# Side-chain edits at the interface between a nanobody and FliW

The target was flagellar assembly factor FliW from Moorella thermoacetica: MQVMTSRFGTLEINPSDLLHFPQGIPAFEHLKEFFFYPIPENPAFTWLQAAADPEVAFLLVDPFLFFPGYAVDLPARLQEELAIKDPADALVYAVVTIPDGDIRRATANLVGPIIINPTVRLGMQLILEGTKYTTRHQLFKESFSDDESIPSSGGNEG

The starting binder was a nanobody (VHH) of 126 residues: EVQLVESGGGVVQPGGSLRLSCAASGFTFSRLNMYWYRQAAGIERELIASITRGGHPFYVDSVKGRFTISRDNSENTMYLQMNSLRAEDTGLYYCARLGARPDEDDPHPLYLFLYWGQGTLVTVSS

Predicted complex (target, then binder):
Amino acid sequence: MQVMTSRFGTLEINPSDLLHFPQGIPAFEHLKEFFFYPIPENPAFTWLQAAADPEVAFLLVDPFLFFPGYAVDLPARLQEELAIKDPADALVYAVVTIPDGDIRRATANLVGPIIINPTVRLGMQLILEGTKYTTRHQLFKESFSDDESIPSSGGNEG
Amino acid sequence: EVQLVESGGGVVQPGGSLRLSCAASGFTFSRLNMYWYRQAAGIERELIASITRGGHPFYVDSVKGRFTISRDNSENTMYLQMNSLRAEDTGLYYCARLGARPDEDDPHPLYLFLYWGQGTLVTVSS
């Protein structure tokens, strides 16, 4: 099938590669079908592109790469809706925001992970409750990008 | 029963090489991303490298060009080839996968987190 995208042009997508989001994604509840579009130059990241809207795509990252203590409490209802019985049934992603296009300022949404069962091709965004997670966890430390001598802890927390 | 067993650690001189293995059993290895972490004395575990279920590697800057991660799905094994070893590479090396907390007393909910092996010790000393 042909799918139009603003970032990648017109793509030929195998219908069997479509992921179904029965409830869409918050703010985009009408968009029910998505597909992965890989970033070969930076494989820690991938796009999740809406099939029906050329302008809508989410940048995703494997949150365990940057946050090894990350944990997701998967409610029983979501397990049933996504047919998840085992960790091998689940892909866990965090949505990435890059303020002003500056990768050094990239943040991950750890309170709202995208959960996908790739075998049955179902997905959902889960909003975690009762956690310390927020929508803006920094992926990269500023103090260690180019210079180890610069103090990073002297500022305010916002 | 899920098991991750690291092997291949040892004592090596700076500039030397080691190949670590992570043998996996009790789960569908080919469906999971796999991770290597390292823990030096007195510090937190840190990511070294990962490999996606599709075979796409990721490396932290400190090991790029020196370490190579790979997987063999037919043998349920992940590898870490470590070349040009430095004293800073000394530590306990763990493989990891996405796991769930087994809680026989609480049938809900599924708690997803990283499941770790026991580790294999790498010592780089002159």

Residues are numbered sequentially along each chain, without an antibody numbering scheme. Nothing was measured in the laboratory: every structure and every effect was a computed prediction.

## The binding site

FliW offered a hydrophobic patch at Phe64, Leu65 and Pro68, covered by binder residues Tyr35, Tyr37, Leu47, Phe58, Leu98, Leu114 and Trp116. Beside it ran a strand in which target Val72 and Leu74 formed backbone hydrogen bonds with Leu112 and Leu110, respectively, of the binder's CDR3. Nearby, target Pro87, Ala88 and Asp89 met CDR1 and the beginning of CDR3.

Each trial edited the best binder so far, called the parent, and was compared with it. Edits were carried forward only when the variant ranked higher.

## The CDR3 strand and its CDR1 and CDR2 neighbours

Trial 1 made the edit Leu110Tyr, and predicted affinity stayed about level. Both residues kept the backbone hydrogen bond to target Leu74 and lay against Leu74 and Gln79. Tyrosine also reached target Asp86 and Pro87, hydrogen bonding to the Asp86 backbone, while binder Leu112 lost its contact with Pro87. The larger ring may have traded one contact for another, and the parent was retained.

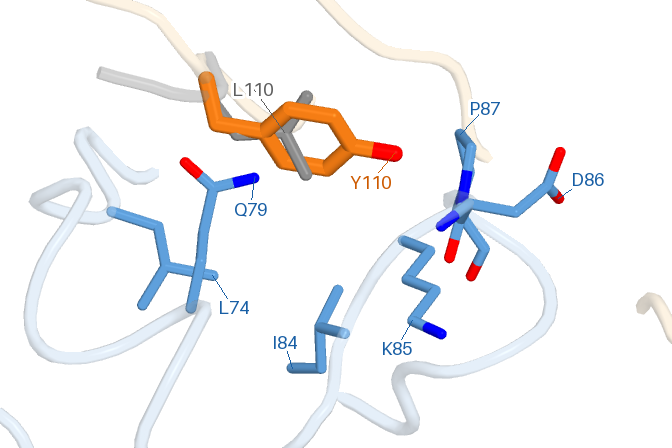
Leu110Tyr, with the old side chain in gray, the new one in orange, and target residues including Leu74, Gln79, Asp86 and Pro87 in blue. Only one of the repeated predictions is pictured each time, with dashes for its possible hydrogen bonds; only those that persist from model to model count as bonds in the text.

For the His56Val, Phe58Tyr and Tyr111Val variant of trial 2, predicted binding improved. In CDR2, Tyr58 kept the ring's contacts with target Ala44 and Leu65 and added Pro43, which binder residue 56 only grazed before and after. In CDR3, Val111 stayed against target Asp73 but gave up Ala71, suggesting that a large ring was unnecessary there. No edit could be credited alone, and all three entered the new parent.

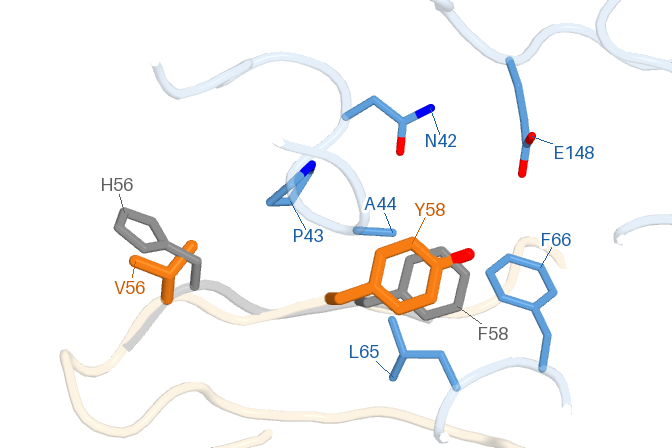
Phe58Tyr and His56Val beside target Asn42, Pro43, Ala44 and Leu65.

In trial 3, Leu32Phe with Val111Ile left the binder's modelled hold on FliW much as it was. Leu32 of CDR1 had touched target Ala88, and phenylalanine covered Pro87 as well. Binder Ile111 met target Asp73 just as valine had. Binder Asp103 also came near that aspartate, and repulsion may have offset the added packing. Neither edit was kept.

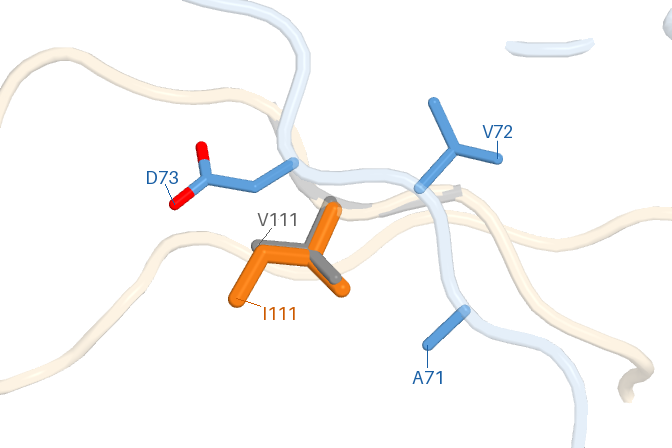
Val111Ile beside target Ala71, Val72 and Asp73.

Under Tyr58Phe and Val111Ile, in trial 4, computed binding was preserved. Without the hydroxyl, binder residue 58 still rested on target Pro43, Ala44 and Leu65, so the ring probably supplied most of its contribution. Binder Ile111 only skimmed target residues 71 to 73, where valine had sat against Asp73. The parent stood.

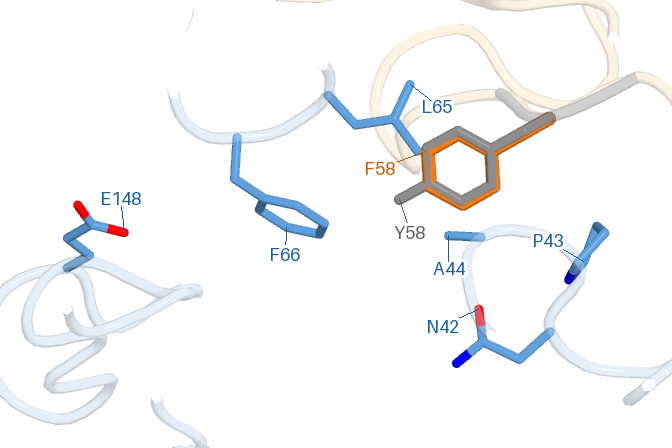
Tyr58Phe with target Pro43, Ala44, Leu65 and Phe66.

Trial 5, Leu32Phe with His108Ser, was a slight predicted improvement on the parent. Binder Phe32 again extended the contact from target Ala88 to Pro87, although binder Leu112 lost its own contact with that proline. In CDR3, His108 had made no lasting contact, whereas serine lightly brushed target Ala76 and Gln79. Because Leu32Phe had brought no gain in trial 3, the serine may have helped, but neither edit was tested alone. Both were carried forward.

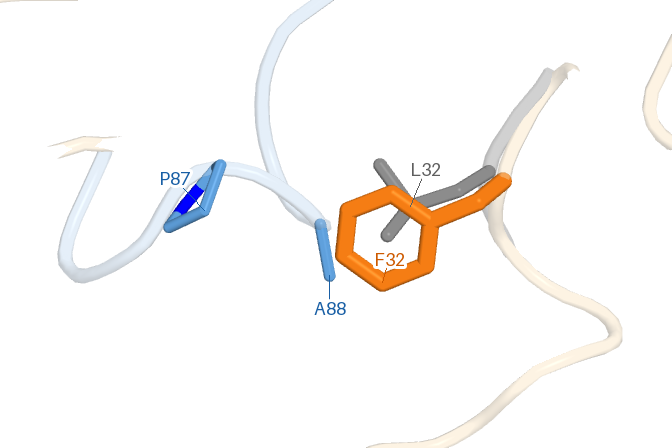
Leu32Phe next to target Pro87 and Ala88.

Trial 6 combined Pro57Tyr and Leu110Tyr; predicted binding was essentially unchanged. Binder residue 57 stayed at the fringe of target Pro43. Binder Tyr110 kept leucine's backbone bond to target Leu74 and its contact with Gln79, added target Ile84, Lys85 and Asp86, and hydrogen bonded to the Lys85 backbone. Elsewhere, binder Leu98 lost target Pro87. As in trial 1, a wider footprint at position 110 came with no net gain, and the edits were dropped.

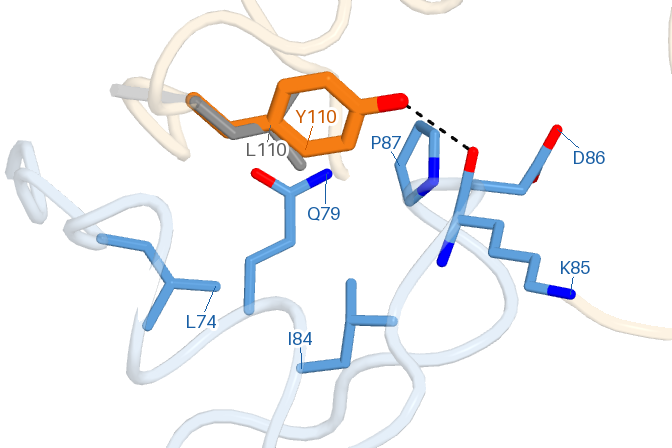
Leu110Tyr among target Leu74, Gln79, Ile84, Lys85 and Asp86.

## Around the hydrophobic patch

With Phe32Glu, Asn33Trp and Ser50Val in trial 7, predicted affinity fell sharply. Binder Glu32 lost the ring's contact with target Pro87 and placed a negative charge near target Asp86. Binder residues 33 and 50 had scarcely touched FliW, but tryptophan now pressed on target Pro43 and valine on target Leu65. Meanwhile binder Tyr35 lost target Phe64, and binder Tyr58 lost target Ala44 and Leu65. Charge repulsion and crowding around the patch were both plausible causes, and the variant was discarded.

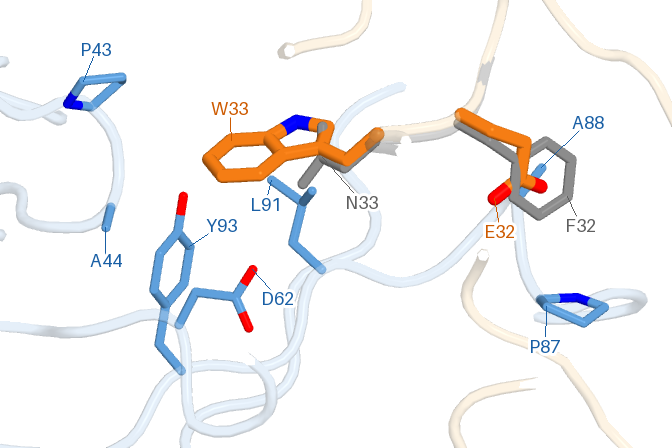
Phe32Glu and Asn33Trp with target Pro43, Asp62, Pro87, Ala88 and Leu91.

For the Tyr58Arg and Leu110Met variant of trial 8, modelled binding deteriorated. Binder Arg58 still touched target Pro43 and Ala44 but no longer Leu65. Binder Met110 kept leucine's contacts and added target residues 84 to 86, much as the tolerated tyrosine had. The likelier liability was therefore a charged group replacing a ring beside the hydrophobic patch, although the edits were not separated. Neither was kept.

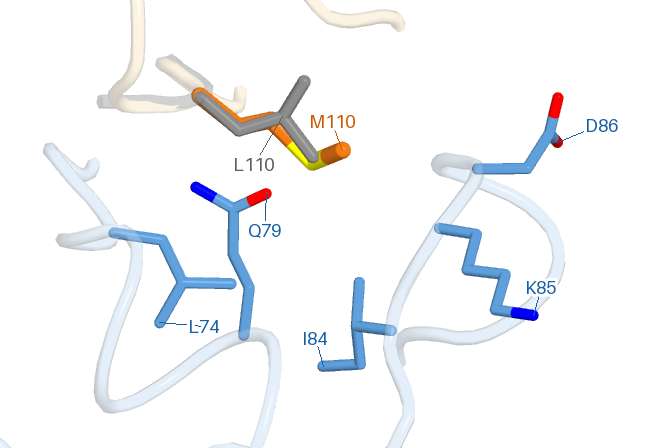
Leu110Met with target Leu74, Gln79, Ile84, Lys85 and Asp86.

In trial 9, Arg31Met, Ala100Phe and Leu114Trp left the predicted hold on FliW far looser. In the parent, binder Arg31 formed a salt bridge with target Asp89, Ala100 sat on target Pro87, and Leu114 covered target Phe64 and Pro68. The variant could not be placed reliably on FliW, so there were no new contacts to explain the loss. Methionine could not form the salt bridge, and the large rings may not have fitted beneath CDR3. The parent was retained.

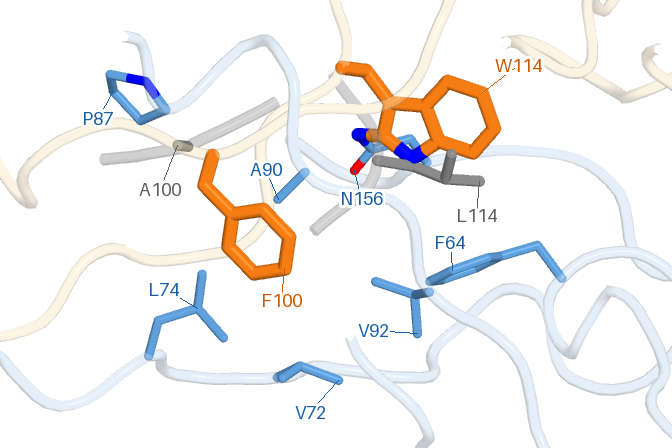
Ala100Phe and Leu114Trp with target Phe64, Val72, Leu74 and Pro87.

## CDR3 along the target strand

Under Pro109Arg, in trial 10, predicted binding was improved. The binder's proline had made only glancing contact with target Leu74, Pro75 and Gln79. Arginine lay along target Asp73 and Pro75 and formed a salt bridge with Asp73, while binder Leu112 settled onto target Val72 and Leu74. Binder Arg31 lost a hydrogen bond to the target Ala88 backbone.

As a lone edit, Pro109Arg could be credited with the gain, and it joined the parent. A positive charge probably suited this spot because target Asp73 was within reach, and removing proline may also have let the loop fit the strand more closely.

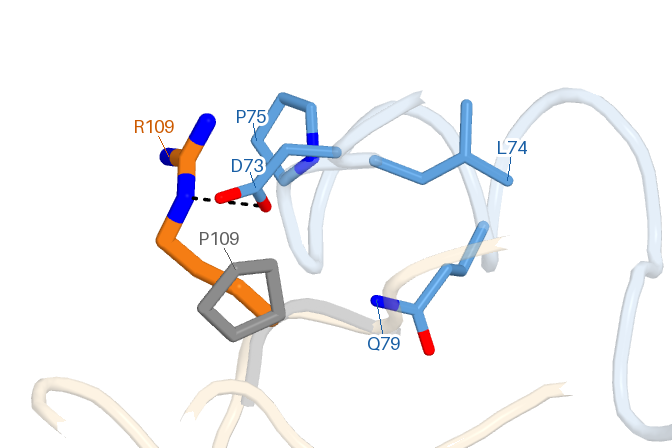
Pro109Arg beside target Asp73, Leu74, Pro75 and Gln79.

Trial 11, with Arg97Leu, Leu110His and Phe113Val in CDR3, was a predicted regression from the parent. Binder His110 kept the backbone pairing and added a hydrogen bond to target Gln79. Binder residue 97 lost its faint contact with target Pro87, and residue 113 exchanged light contacts with target Phe64 and Tyr70 for packing against Ala71. Binder Leu98 came away from target Pro87 and Ala90, suggesting that the edits had disturbed the base of the loop. They were not kept.

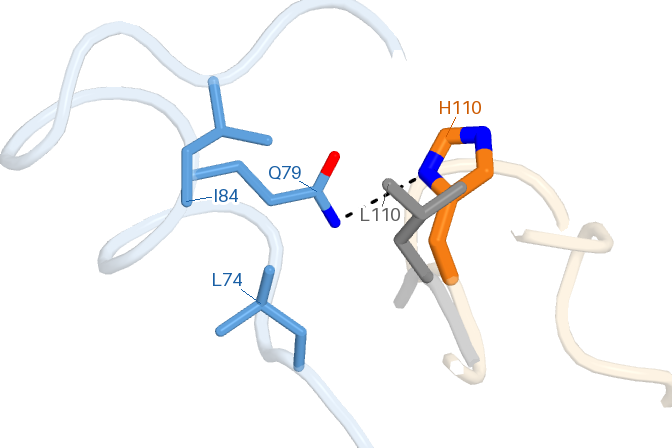
Leu110His with target Leu74, Gln79 and Ile84.

## The surface around target Pro87 and the rim of the site

Trial 12 combined Arg31Asn, Tyr58Val and Ala100Leu; computed binding was preserved. Binder Asn31 gave up arginine's salt bridge to target Asp89 and hydrogen bond to Thr119. Binder Val58 touched target Pro43 and Ala44 but lost Leu65, so losing that contact was unlikely to be the whole explanation for trial 8. Binder Leu100 kept target Pro87 and added Asp86. Either the lost contacts mattered little or the gains offset them, and the parent stood.

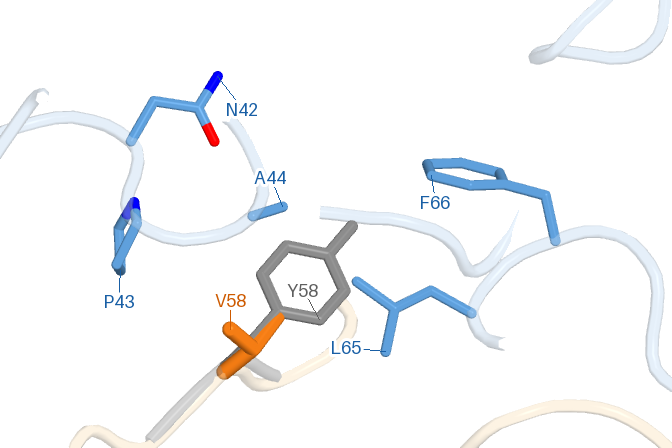
Tyr58Val near target Pro43, Ala44 and Leu65.

With Phe32Trp, Leu98Trp and Gly99Leu in trial 13, expected affinity dropped steeply. Binder Trp32 covered target Pro87 and Ala88 as phenylalanine had. Binder Trp98 kept target Phe64 and Ala90 but lost Pro87, and Leu99 lost glycine's slight contact with that proline. These modest changes did not explain so large a fall. Crowding at position 98 or the loss of a backbone shape that needed glycine may have contributed, and the variant was discarded.

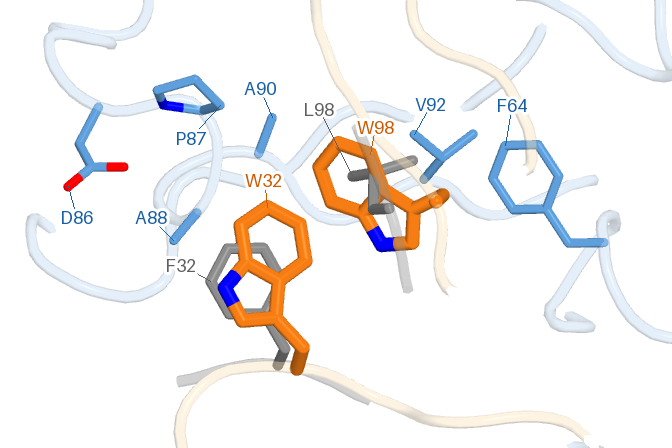
Leu98Trp and Phe32Trp with target Phe64, Pro87, Ala88 and Ala90.

For the Arg31Glu and Pro57Met variant of trial 14, predicted binding persisted almost unchanged. Binder Glu31 still leaned on target Ala88 but lost the polar links to Asp89 and Thr119, while Met57, like proline, hardly reached target Pro43. Tolerance of a charge reversal suggested that this salt bridge contributed little, and pointed to the added rings as the likelier cause in trial 9. Neither edit was adopted.

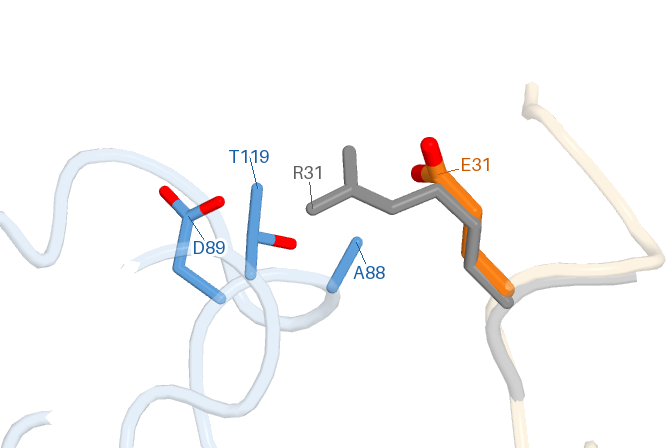
Arg31Glu beside target Ala88, Asp89 and Thr119.

In trial 15, Tyr58Phe, Val111Ile and Phe113Ser left the modelled hold about as it was. Binder Phe58 kept target Ala44 and Leu65 and added Ser152, and Ile111 rested on target Asp73, which valine had only grazed. Binder Ser113 met target Ala71 in place of the ring's light contacts with Phe64 and Tyr70. That ring thus appeared dispensable, making its removal a less likely cause of the decline in trial 11. The parent was retained.

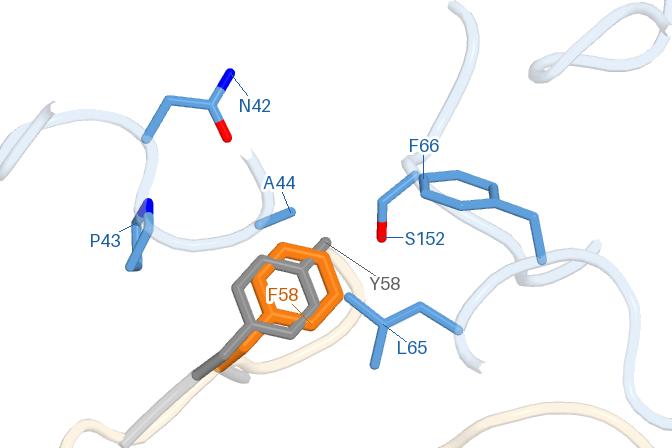
Tyr58Phe with target Pro43, Ala44, Leu65 and Ser152.

## The whole interface

The best design came from trial 10 and carried Leu32Phe, His56Val, Phe58Tyr, His108Ser, Pro109Arg and Tyr111Val. It ranked far above the start, and its interface was predicted with confidence.

Its sequence was: EVQLVESGGGVVQPGGSLRLSCAASGFTFSRFNMYWYRQAAGIERELIASITRGGVPYYVDSVKGRFTISRDNSENTMYLQMNSLRAEDTGLYYCARLGARPDEDDPSRLVLFLYWGQGTLVTVSS

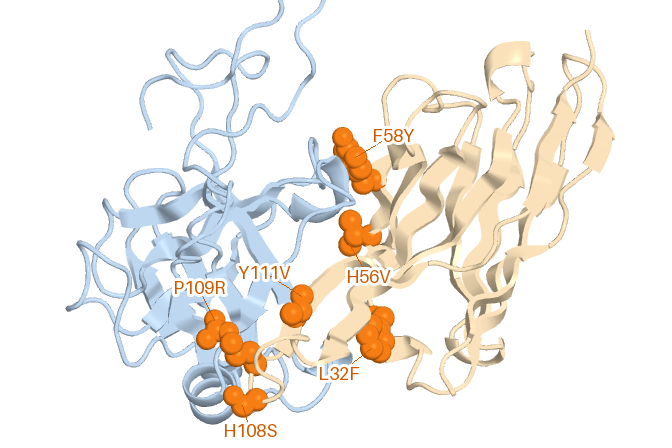
The final complex, with FliW in pale blue, the binder in pale orange, and side chains that differ from the start as orange spheres.

The predictions favored a binder that covered target Phe64, Leu65 and Pro68 with aromatic and aliphatic side chains: Tyr35, Tyr37, Leu47, Leu98, Leu114 and Trp116, with the tyrosines also supplying hydrogen bonds. Of these, only Leu98 and Leu114 were varied, so the case for the others rested on contacts. Along the target strand, the predictions favored backbone pairing through binder residues 110 and 112, with arginine at 109 reaching target Asp73.

Phenylalanine at binder position 32 and either tyrosine or phenylalanine at 58 suited the nonpolar surfaces on each side, and smaller residues at 56, 108 and 111 accompanied predicted gains. Positions 31 and 57 appeared permissive, and extra reach at 110 brought no evident benefit.

The features to avoid were inferred from combined edits: a negative charge at binder position 32, arginine at 58, added bulk at 33 and 50, replacement of Arg97 or Gly99, and large rings at 98, 100 or 114, where compact side chains already met FliW.